The target was a DUF4873 domain-containing protein from Nocardiopsis.

Target sequence: MSGMGDDEEEYRGPVTLVFDGRPVEAEAFIAGHFDPLTGAYAWVGRVGPHPGVAAEYDAGNTAVLVRTPEGHEGAGRLTDRNVWGGHRLQGTGAPPFAVPVVDPAED

Starting antibody Fv, with the heavy and light chains each numbered sequentially: VH: EVQLVESGGGLVQPGGSLRLSCAASGFTLRNTDLHWVRQATGKGLEWVSGINPLGDTAYPDSVKGRFTISRENAKNSLYLQMNSLRAGDTAVYYCAREFDDINLIIFPMEVWGQGTTVTVSS VL: DIQMTQSPSTLSASVGDRVTITCRASQSISNRLAWYQQKPGKAPKLLIYKASNLLSGVPSRFSGSGSGTEFTLTISSLQPDDFATYYCKQHNKLETFGQGTKVEIK

The predicted pose of the binder on its target:
Amino acid sequence: MSGMGDDEEEYRGPVTLVFDGRPVEAEAFIAGHFDPLTGAYAWVGRVGPHPGVAAEYDAGNTAVLVRTPEGHEGAGRLTDRNVWGGHRLQGTGAPPFAVPVVDPAED
Amino acid sequence: EVQLVESGGGLVQPGGSLRLSCAASGFTLRNTDLHWVRQATGKGLEWVSGINPLGDTAYPDSVKGRFTISRENAKNSLYLQMNSLRAGDTAVYYCAREFDDINLIIFPMEVWGQGTTVTVSS
Amino acid sequence: DIQMTQSPSTLSASVGDRVTITCRASQSISNRLAWYQQKPGKAPKLLIYKASNLLSGVPSRFSGSGSGTEFTLTISSLQPDDFATYYCKQHNKLETFGQGTKVEIK
């Protein structure tokens, strides 16, 4: 069992963004932490500039399912366009990447 | 402590080239947005380049095609390659970071270096 | 390109004065506006982000307001440490600073 490492709570690389069944392949950087105020895992990220993502965002299609190559999925939402022409992504609950499990009974 | 330290400034003739460096400590620059901002003596601030964690870059028209921003994650360093320099490029050059907090909001350029001086003169 | 116009360019004030600086964007930037303070020979220091949010450690006499195209930085009671040049900066599309406002002793 590894302790908390920055790489274990973040993902950088290719993602599939699914907008109402329409997949778009893009690059993303995503990170998350457990939020003690809400009692849930929270994650945020950014999607690199991509015409297909921009078109969905501009059409108001902001709800997205995020898949990574390892098979993890997270439900999220595009919330903003950044200065780079990419988009901000956020979600609550299961992130689209592996989260370390800490078991106090195991040492 | 989070720090940015610029270097590589100097005197260069018009048409020349110069490469600026910015060494980061106290954080991993591969996960942050990074910028170069310049200021001529007695003048205001002018943004001249930015790079994000995904490797996207951006430039204003005043330097586009002449300046190239890059980073070297293994050395925790940011660079600005300046080509075809003009007298109007004479300035103090700062590097700055922007941090996107997971639970809060973007902190635009909240950490700056001390600057390095570039003088373009014949 | 988004242009940022600050007014005034120079402002003379006394300790205790209420100081107001205005920044206007050439097109809407929503709330993607920050304010910086710069003293001679030093790098700029972030004061306010997202138009109205005070950065931790910045005195509460500083406040920001506005959205869209017009933004205001206010110092409610000017202190000796506040004599400096102030810049707004948009980050809606690329990055653009205003030309600056110098606040100096009357």

All structures and binding outcomes here are computer predictions, and none was measured.

## Round 1: heavy Asp56Val

With heavy Asp56Val, the binder was predicted to bind the target less avidly than the starting design. The aspartate, in CDR-H2, had rested against Pro49 in a target loop. The valine variant could not be placed reliably on the target, so its contacts were unknown. Valine removes a charge and branches close to the backbone, and either change may have unsettled the binder's loop. The starting design remained the parent sequence.

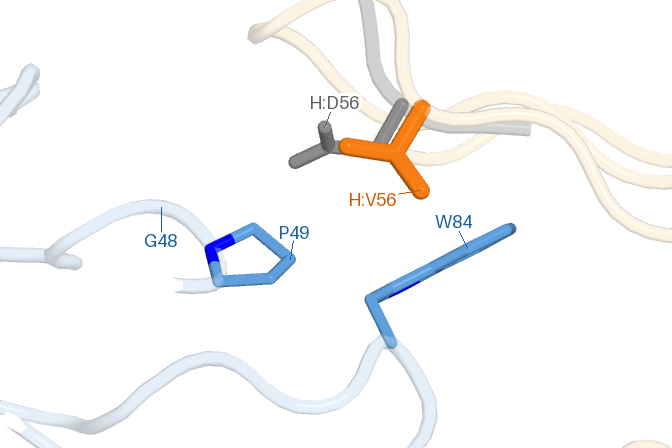
Heavy Asp56Val beside target Gly48, Pro49 and Trp84, with the old side chain in gray, the new one in orange and target residues in blue. Here and below, any dashes link polar atoms that lie close in one sampled model; the text follows the consensus of the predictions, so the two can differ.

## Round 2: heavy Leu54Thr

In terms of predicted binding, heavy Leu54Thr was a large step backward from the parent sequence. This CDR-H2 leucine had lain against Ala28 and Arg46 on the target's strands, and with threonine no dependable binding arrangement emerged. Threonine is shorter, more polar and branched at its beta carbon, so it probably could not cover the surface that leucine had reached. The mutation was dropped.

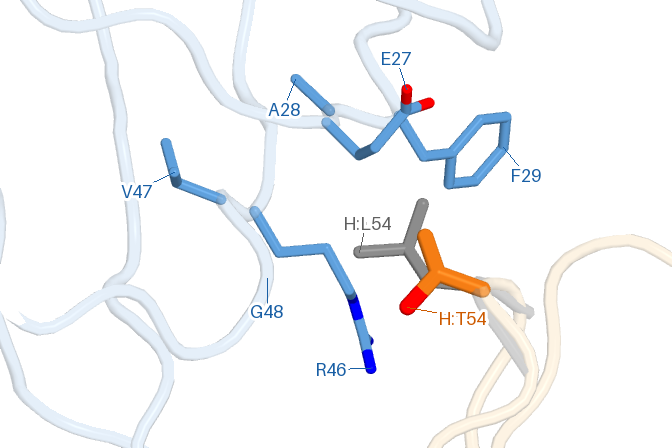
Heavy Leu54Thr, with the variant laid onto the earlier pose, near target Ala28, Phe29 and Arg46.

## Round 3: heavy Arg30Ser

In the computational screen, heavy Arg30Ser was predicted to leave binding about unchanged. The CDR-H1 arginine had formed a salt bridge with target Glu10 and a backbone hydrogen bond to target Arg12, but it had also held its positive charge close to that of Arg12. Serine only grazed Arg12, while heavy Pro53 gained contact with target Arg46. Losing an attraction and a repulsion together may have left little net effect. Arginine was retained.

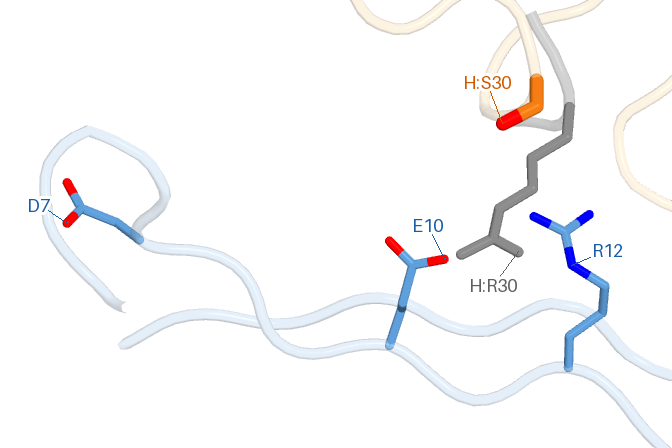
Heavy Arg30Ser with target Asp7, Glu10 and Arg12.

## Round 4: heavy Arg30His, Ile51Arg and Pro53Lys

Heavy Arg30His, Ile51Arg and Pro53Lys together sent predicted binding far below that of the parent sequence. Heavy Arg30 had engaged target Glu10 and Arg12. In CDR-H2, Ile51 had only brushed target Trp84, while Pro53 had packed against target Phe29 and made a backbone hydrogen bond to target Arg12.

The variant gave no trustworthy pose. New positive charges in a loop facing target Arg12 and Arg46 were a plausible cause, although no single mutation could be blamed. All three were discarded.

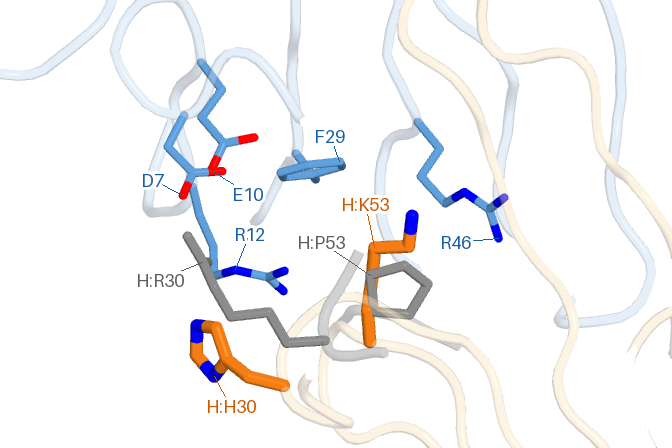
Heavy Pro53Lys and Arg30His with target Glu10, Arg12, Phe29 and Arg46.

## Round 5: light Arg32Lys

With light Arg32Lys, the binder was expected to bind the target more avidly. The CDR-L1 arginine had formed a salt bridge with target Asp80. Lysine preserved it and added a hydrogen bond to the backbone of target Arg81. Its compact charged tip may have fitted this stretch of strand better than arginine's broad, flat guanidinium group. The mutation entered the parent sequence.

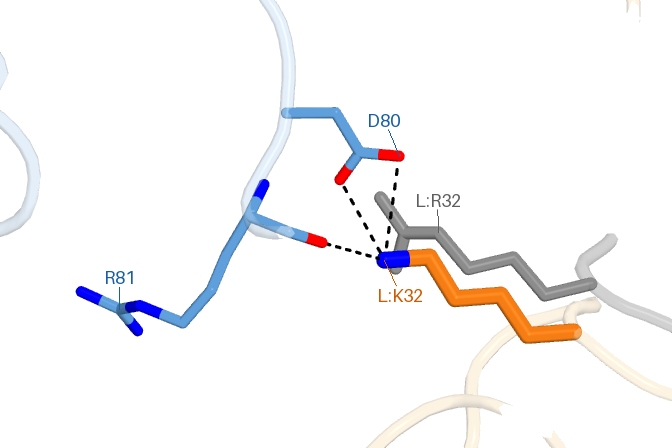
Light Arg32Lys with target Asp80 and Arg81.

## Round 6: heavy Ile105Tyr

In terms of modelled binding, heavy Ile105Tyr was an improvement over the parent sequence. The CDR-H3 isoleucine had made no consistent contact, whereas the longer, aromatic tyrosine reached target His33.

The pose also shifted. Heavy Asn31 gained a hydrogen bond to target Glu10, and the backbones of heavy Gly50 and Asp56 gained hydrogen bonds to target Trp84. In exchange, heavy Asp33 lost its hydrogen bond to that tryptophan, heavy Leu104 left target Val44, and light Lys32 lost its bond to the target Arg81 backbone. The benefit could have come from the ring or from this wider rearrangement. Tyrosine was carried forward.

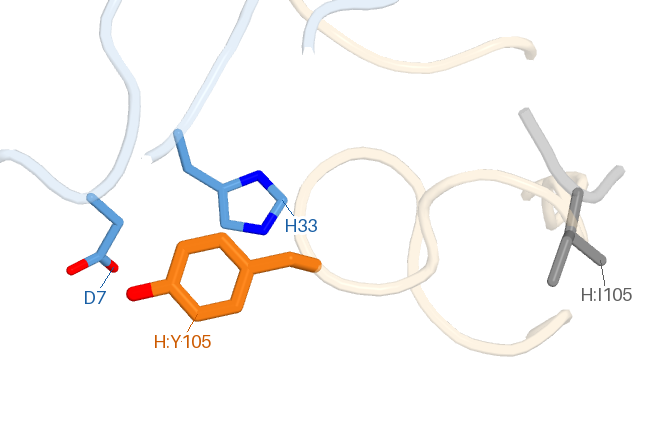
Heavy Ile105Tyr, with the old binder laid onto the new pose, near target Asp7 and His33.

## Round 7: heavy Pro53Leu

The screen predicted that heavy Pro53Leu would strengthen binding. Like proline, leucine made a backbone hydrogen bond to target Arg12 and lay against target Phe29, so the local contacts did not explain the gain.

The binder did settle differently: heavy Ile102 met target Arg46, and light Lys32 recovered its bond to the target Arg81 backbone. Meanwhile heavy Asp100 lost its salt bridge with target Arg88, heavy Asn103 its hydrogen bond to target His33, and heavy Ile106 its contact with target Ala31. Removing proline's backbone constraint may have let CDR-H2 adjust while keeping a nonpolar side chain on Phe29. Leucine joined the parent sequence.

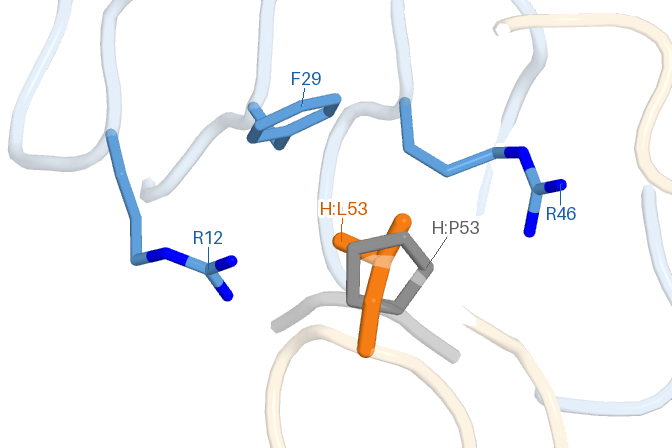
Heavy Pro53Leu with target Arg12, Phe29 and Arg46.

## Round 8: heavy Ile102Leu

Heavy Ile102Leu left computed binding roughly flat against the parent sequence. The CDR-H3 isoleucine had touched target Phe29, Val44, Gly45 and Arg46. Leucine kept only Val44, and heavy Tyr105 came away from target His33. The lack of a clear penalty suggested that the lost contacts contributed little in this pose. Isoleucine stayed.

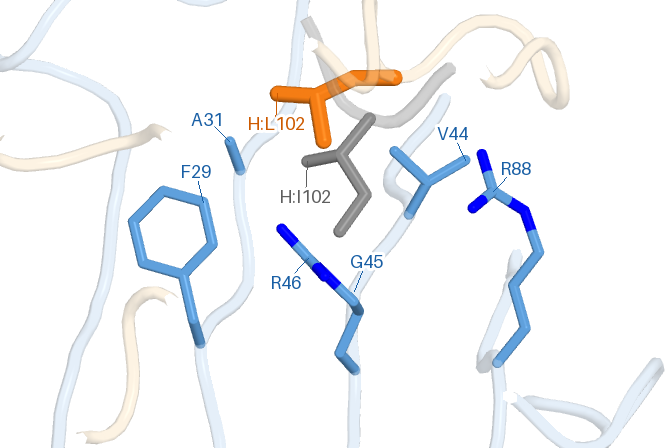
Heavy Ile102Leu with target Phe29, Val44, Gly45 and Arg46.

## Round 9: heavy Leu53Met

With heavy Leu53Met, the binder was predicted to hold the target less tightly. Methionine preserved both the backbone hydrogen bond to target Arg12 and the packing against target Phe29, but the pose moved and heavy Ile102 lost contact with target Arg46. That contact had vanished without evident cost in round 8, making it a weak explanation. The slimmer, more flexible methionine may simply have fitted less snugly than leucine, which was kept.

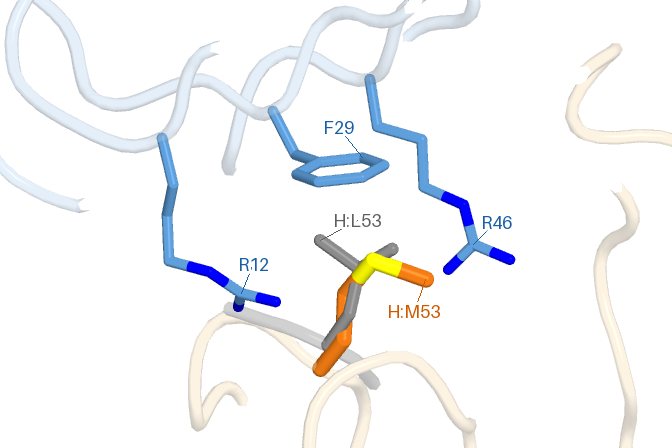
Heavy Leu53Met with target Arg12, Phe29 and Arg46.

## Round 10: heavy Gly26Ile

For predicted binding, heavy Gly26Ile was neither a clear gain nor a clear loss. The CDR-H1 glycine had barely reached target Met1, and isoleucine found no lasting partner. Heavy Arg30 picked up a salt bridge with target Asp7, without apparent benefit. Position 26 seemed too peripheral for added hydrophobic bulk to help, and the parent sequence was unchanged.

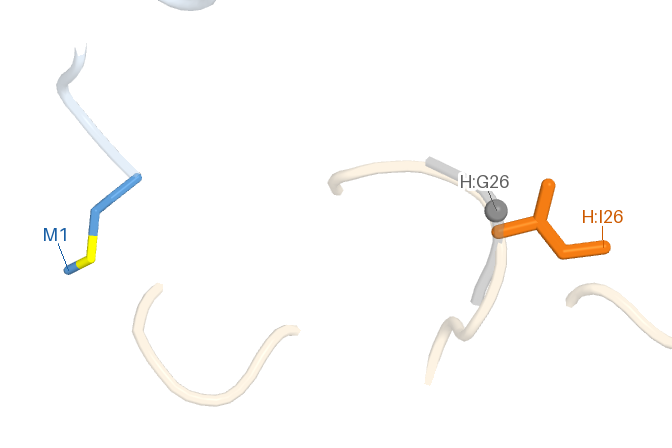
Heavy Gly26Ile with target Met1.

## Round 11: heavy Leu54Ile

In the screen, heavy Leu54Ile was predicted to weaken binding greatly. Leucine had packed against target Ala28, Phe29 and Arg46. Isoleucine held on to Ala28 and Phe29 but lost Arg46, in a shifted pose that brought light Glu95 against target Val83.

Because these side chains are isomers, the result pointed to shape. Isoleucine, like the threonine of round 2, branches at the beta carbon, and bulk so close to the backbone may have kept the residue from seating against Arg46. The mutation was rejected.

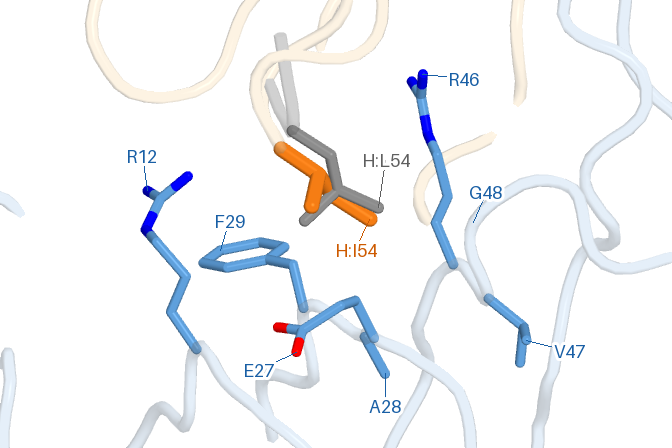
Heavy Leu54Ile with target Ala28, Phe29, Arg46 and their neighbours.

## Round 12: heavy Leu54Phe, Asp56Tyr and Ala58Leu

Heavy Leu54Phe, Asp56Tyr and Ala58Leu, all in CDR-H2, moved predicted binding up from the parent sequence. Phe54 kept leucine's contacts with target Ala28, Phe29 and Arg46 and extended to Glu27 and Gly48. Tyr56 stayed on target Pro49 but gave up aspartate's packing and backbone hydrogen bond with target Trp84. Leu58 lay against target Val83 and Trp84, where alanine had only skimmed the tryptophan.

As the pose shifted, heavy Leu53 gained packing against target Arg12. Heavy Arg30 and Asn31 lost their polar links to target Glu10, and heavy Gly50 lost its backbone bond to target Trp84. Broader nonpolar coverage plausibly outweighed these losses, though the contribution of each mutation was not isolated. All three were carried forward.

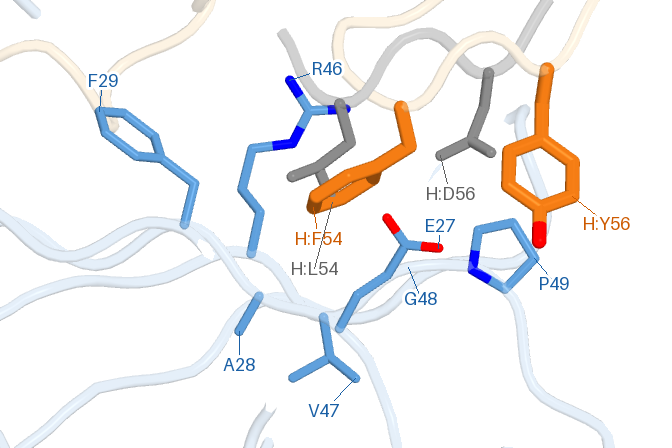
Heavy Leu54Phe and Asp56Tyr with target Glu27, Ala28, Phe29, Arg46, Gly48 and Pro49.

## Round 13: light Ser30Arg

With light Ser30Arg, the binder was expected to bind much as before. The CDR-L1 serine had lacked a stable target contact, while arginine formed a salt bridge with target Asp80. Light Lys32 already paired with that aspartate, so another cation may have gained too little to offset the cost of shedding water and fixing a long side chain in place. Serine was retained.

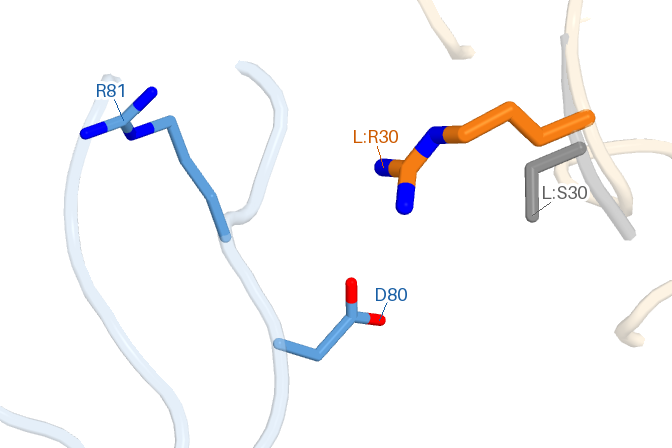
Light Ser30Arg with target Asp80 and Arg81.

## Round 14: heavy Ile102Leu

In terms of computed binding, heavy Ile102Leu was about level with the parent sequence, which now carried the round 12 mutations. In this background, isoleucine had made only glancing contact with target Glu8, Ala31 and Val44. Leucine packed against Val44, and heavy Tyr105 regained target His33. The same mutation had removed that tyrosine contact in round 8, also with little effect, which suggested that the contact alone was not decisive. The mutation was not adopted.

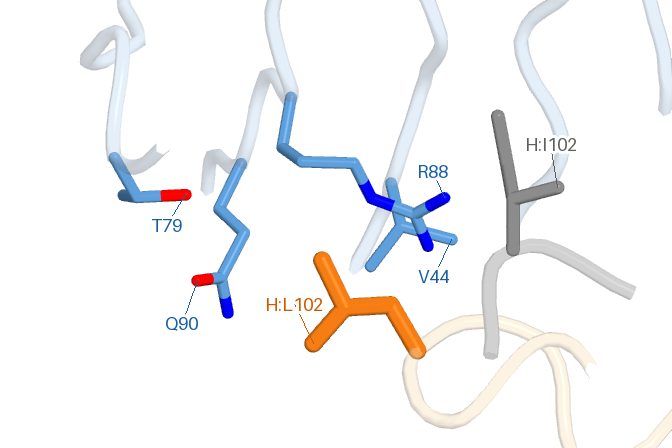
Heavy Ile102Leu, with the old binder laid onto the new pose, near target Val44, Thr79, Arg88 and Gln90.

## Round 15: light Asn92Asp

The screen predicted essentially unchanged binding for light Asn92Asp. Both residues at this CDR-L3 position only brushed target Val83, and elsewhere heavy Tyr105 again picked up target His33. The new negative charge found no partner on the target, which probably explained why a swap of such similar shapes mattered little. Asparagine stayed.

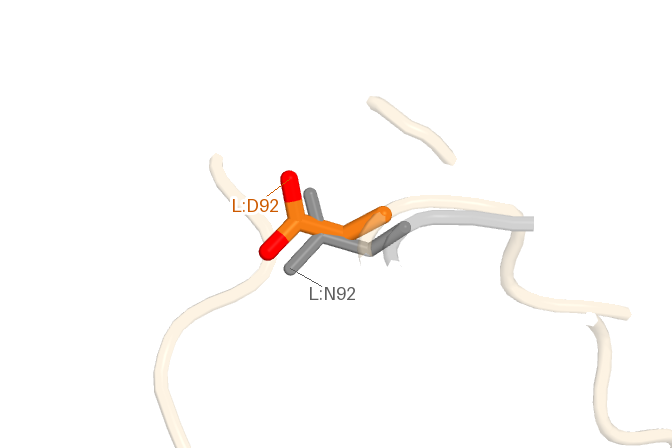
Light Asn92Asp, with no target residue close enough to be drawn.

## Round 16: heavy Asn31Pro, Phe54Tyr and Tyr105Ser

Heavy Asn31Pro, Phe54Tyr and Tyr105Ser brought predicted binding sharply down from the parent sequence. In CDR-H1, Pro31 stayed against target Phe29 but lacked asparagine's hydrogen bond to target Arg12. Heavy Tyr54 still packed against target Glu27 and Gly48, but traded phenylalanine's packing on Ala28, Phe29 and Arg46 for hydrogen bonds to the target backbone at Glu27, Phe29 and Arg46. Heavy Ser105 just reached target Arg88, where tyrosine had held no steady contact. Heavy Leu53 also lost its packing against target Arg12.

Proline may have distorted its loop, the new hydroxyl at position 54 may have been costly to bury, or serine may have changed how CDR-H3 sat. These effects could not be separated, and none of the mutations was kept.

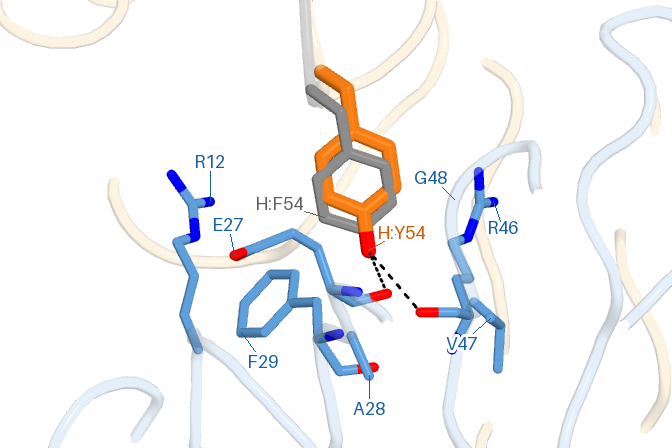
Heavy Phe54Tyr with target Glu27, Ala28, Phe29, Arg46 and Gly48.

## The best design

The best design came from round 12 and was predicted to bind far better than the start, with a confidently modelled interface. It carried heavy Pro53Leu, Leu54Phe, Asp56Tyr, Ala58Leu and Ile105Tyr, together with light Arg32Lys.

Final sequence: VH: EVQLVESGGGLVQPGGSLRLSCAASGFTLRNTDLHWVRQATGKGLEWVSGINLFGYTLYPDSVKGRFTISRENAKNSLYLQMNSLRAGDTAVYYCAREFDDINLYIFPMEVWGQGTTVTVSS VL: DIQMTQSPSTLSASVGDRVTITCRASQSISNKLAWYQQKPGKAPKLLIYKASNLLSGVPSRFSGSGSGTEFTLTISSLQPDDFATYYCKQHNKLETFGQGTKVEIK

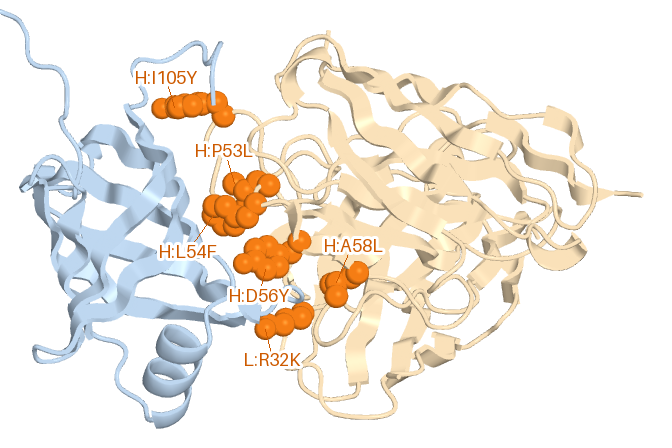
The whole final complex, with the target in pale blue, the binder in pale orange and the side chains that differ from the start as orange spheres.

## What the predictions favored

The predictions favored well-shaped nonpolar and aromatic side chains in heavy CDR-H2, covering the target's strands around Phe29 and Arg46 and its loops at Pro49 and Trp84. At heavy 53, leucine outperformed proline and methionine. Heavy 54 was especially sensitive and suited leucine or phenylalanine. Heavy Phe54, Tyr56 and Leu58 were supported only as a set.

Around that patch, the best model paired heavy Asp33 and Asp100 with target Arg46, and surrounded target Trp84 with heavy Asp33, His35, Asn52 and Leu58. Heavy Asn31 and the backbones of heavy Arg30 and Leu53 hydrogen-bonded to target Arg12. Most of these contacts were not tested individually. Single mutations did support lysine at light 32, facing target Asp80, and tyrosine at heavy 105, although the tyrosine's own contact did not persist.

The predictions argued against beta-branched residues at heavy 54 and valine at heavy 56. They also disfavored the combination that added positive charge at heavy 51 and 53, and the combination of heavy Pro31, Tyr54 and Ser105. The single substitutions tried at heavy 26, 30 and 102 and at light 30 and 92 made little difference, even when they added a salt bridge. Overall, the predictions favored a close CDR-H2 fit, with the charge pairs to target Arg46 and Asp80 preserved, over extra polar contacts at the rim.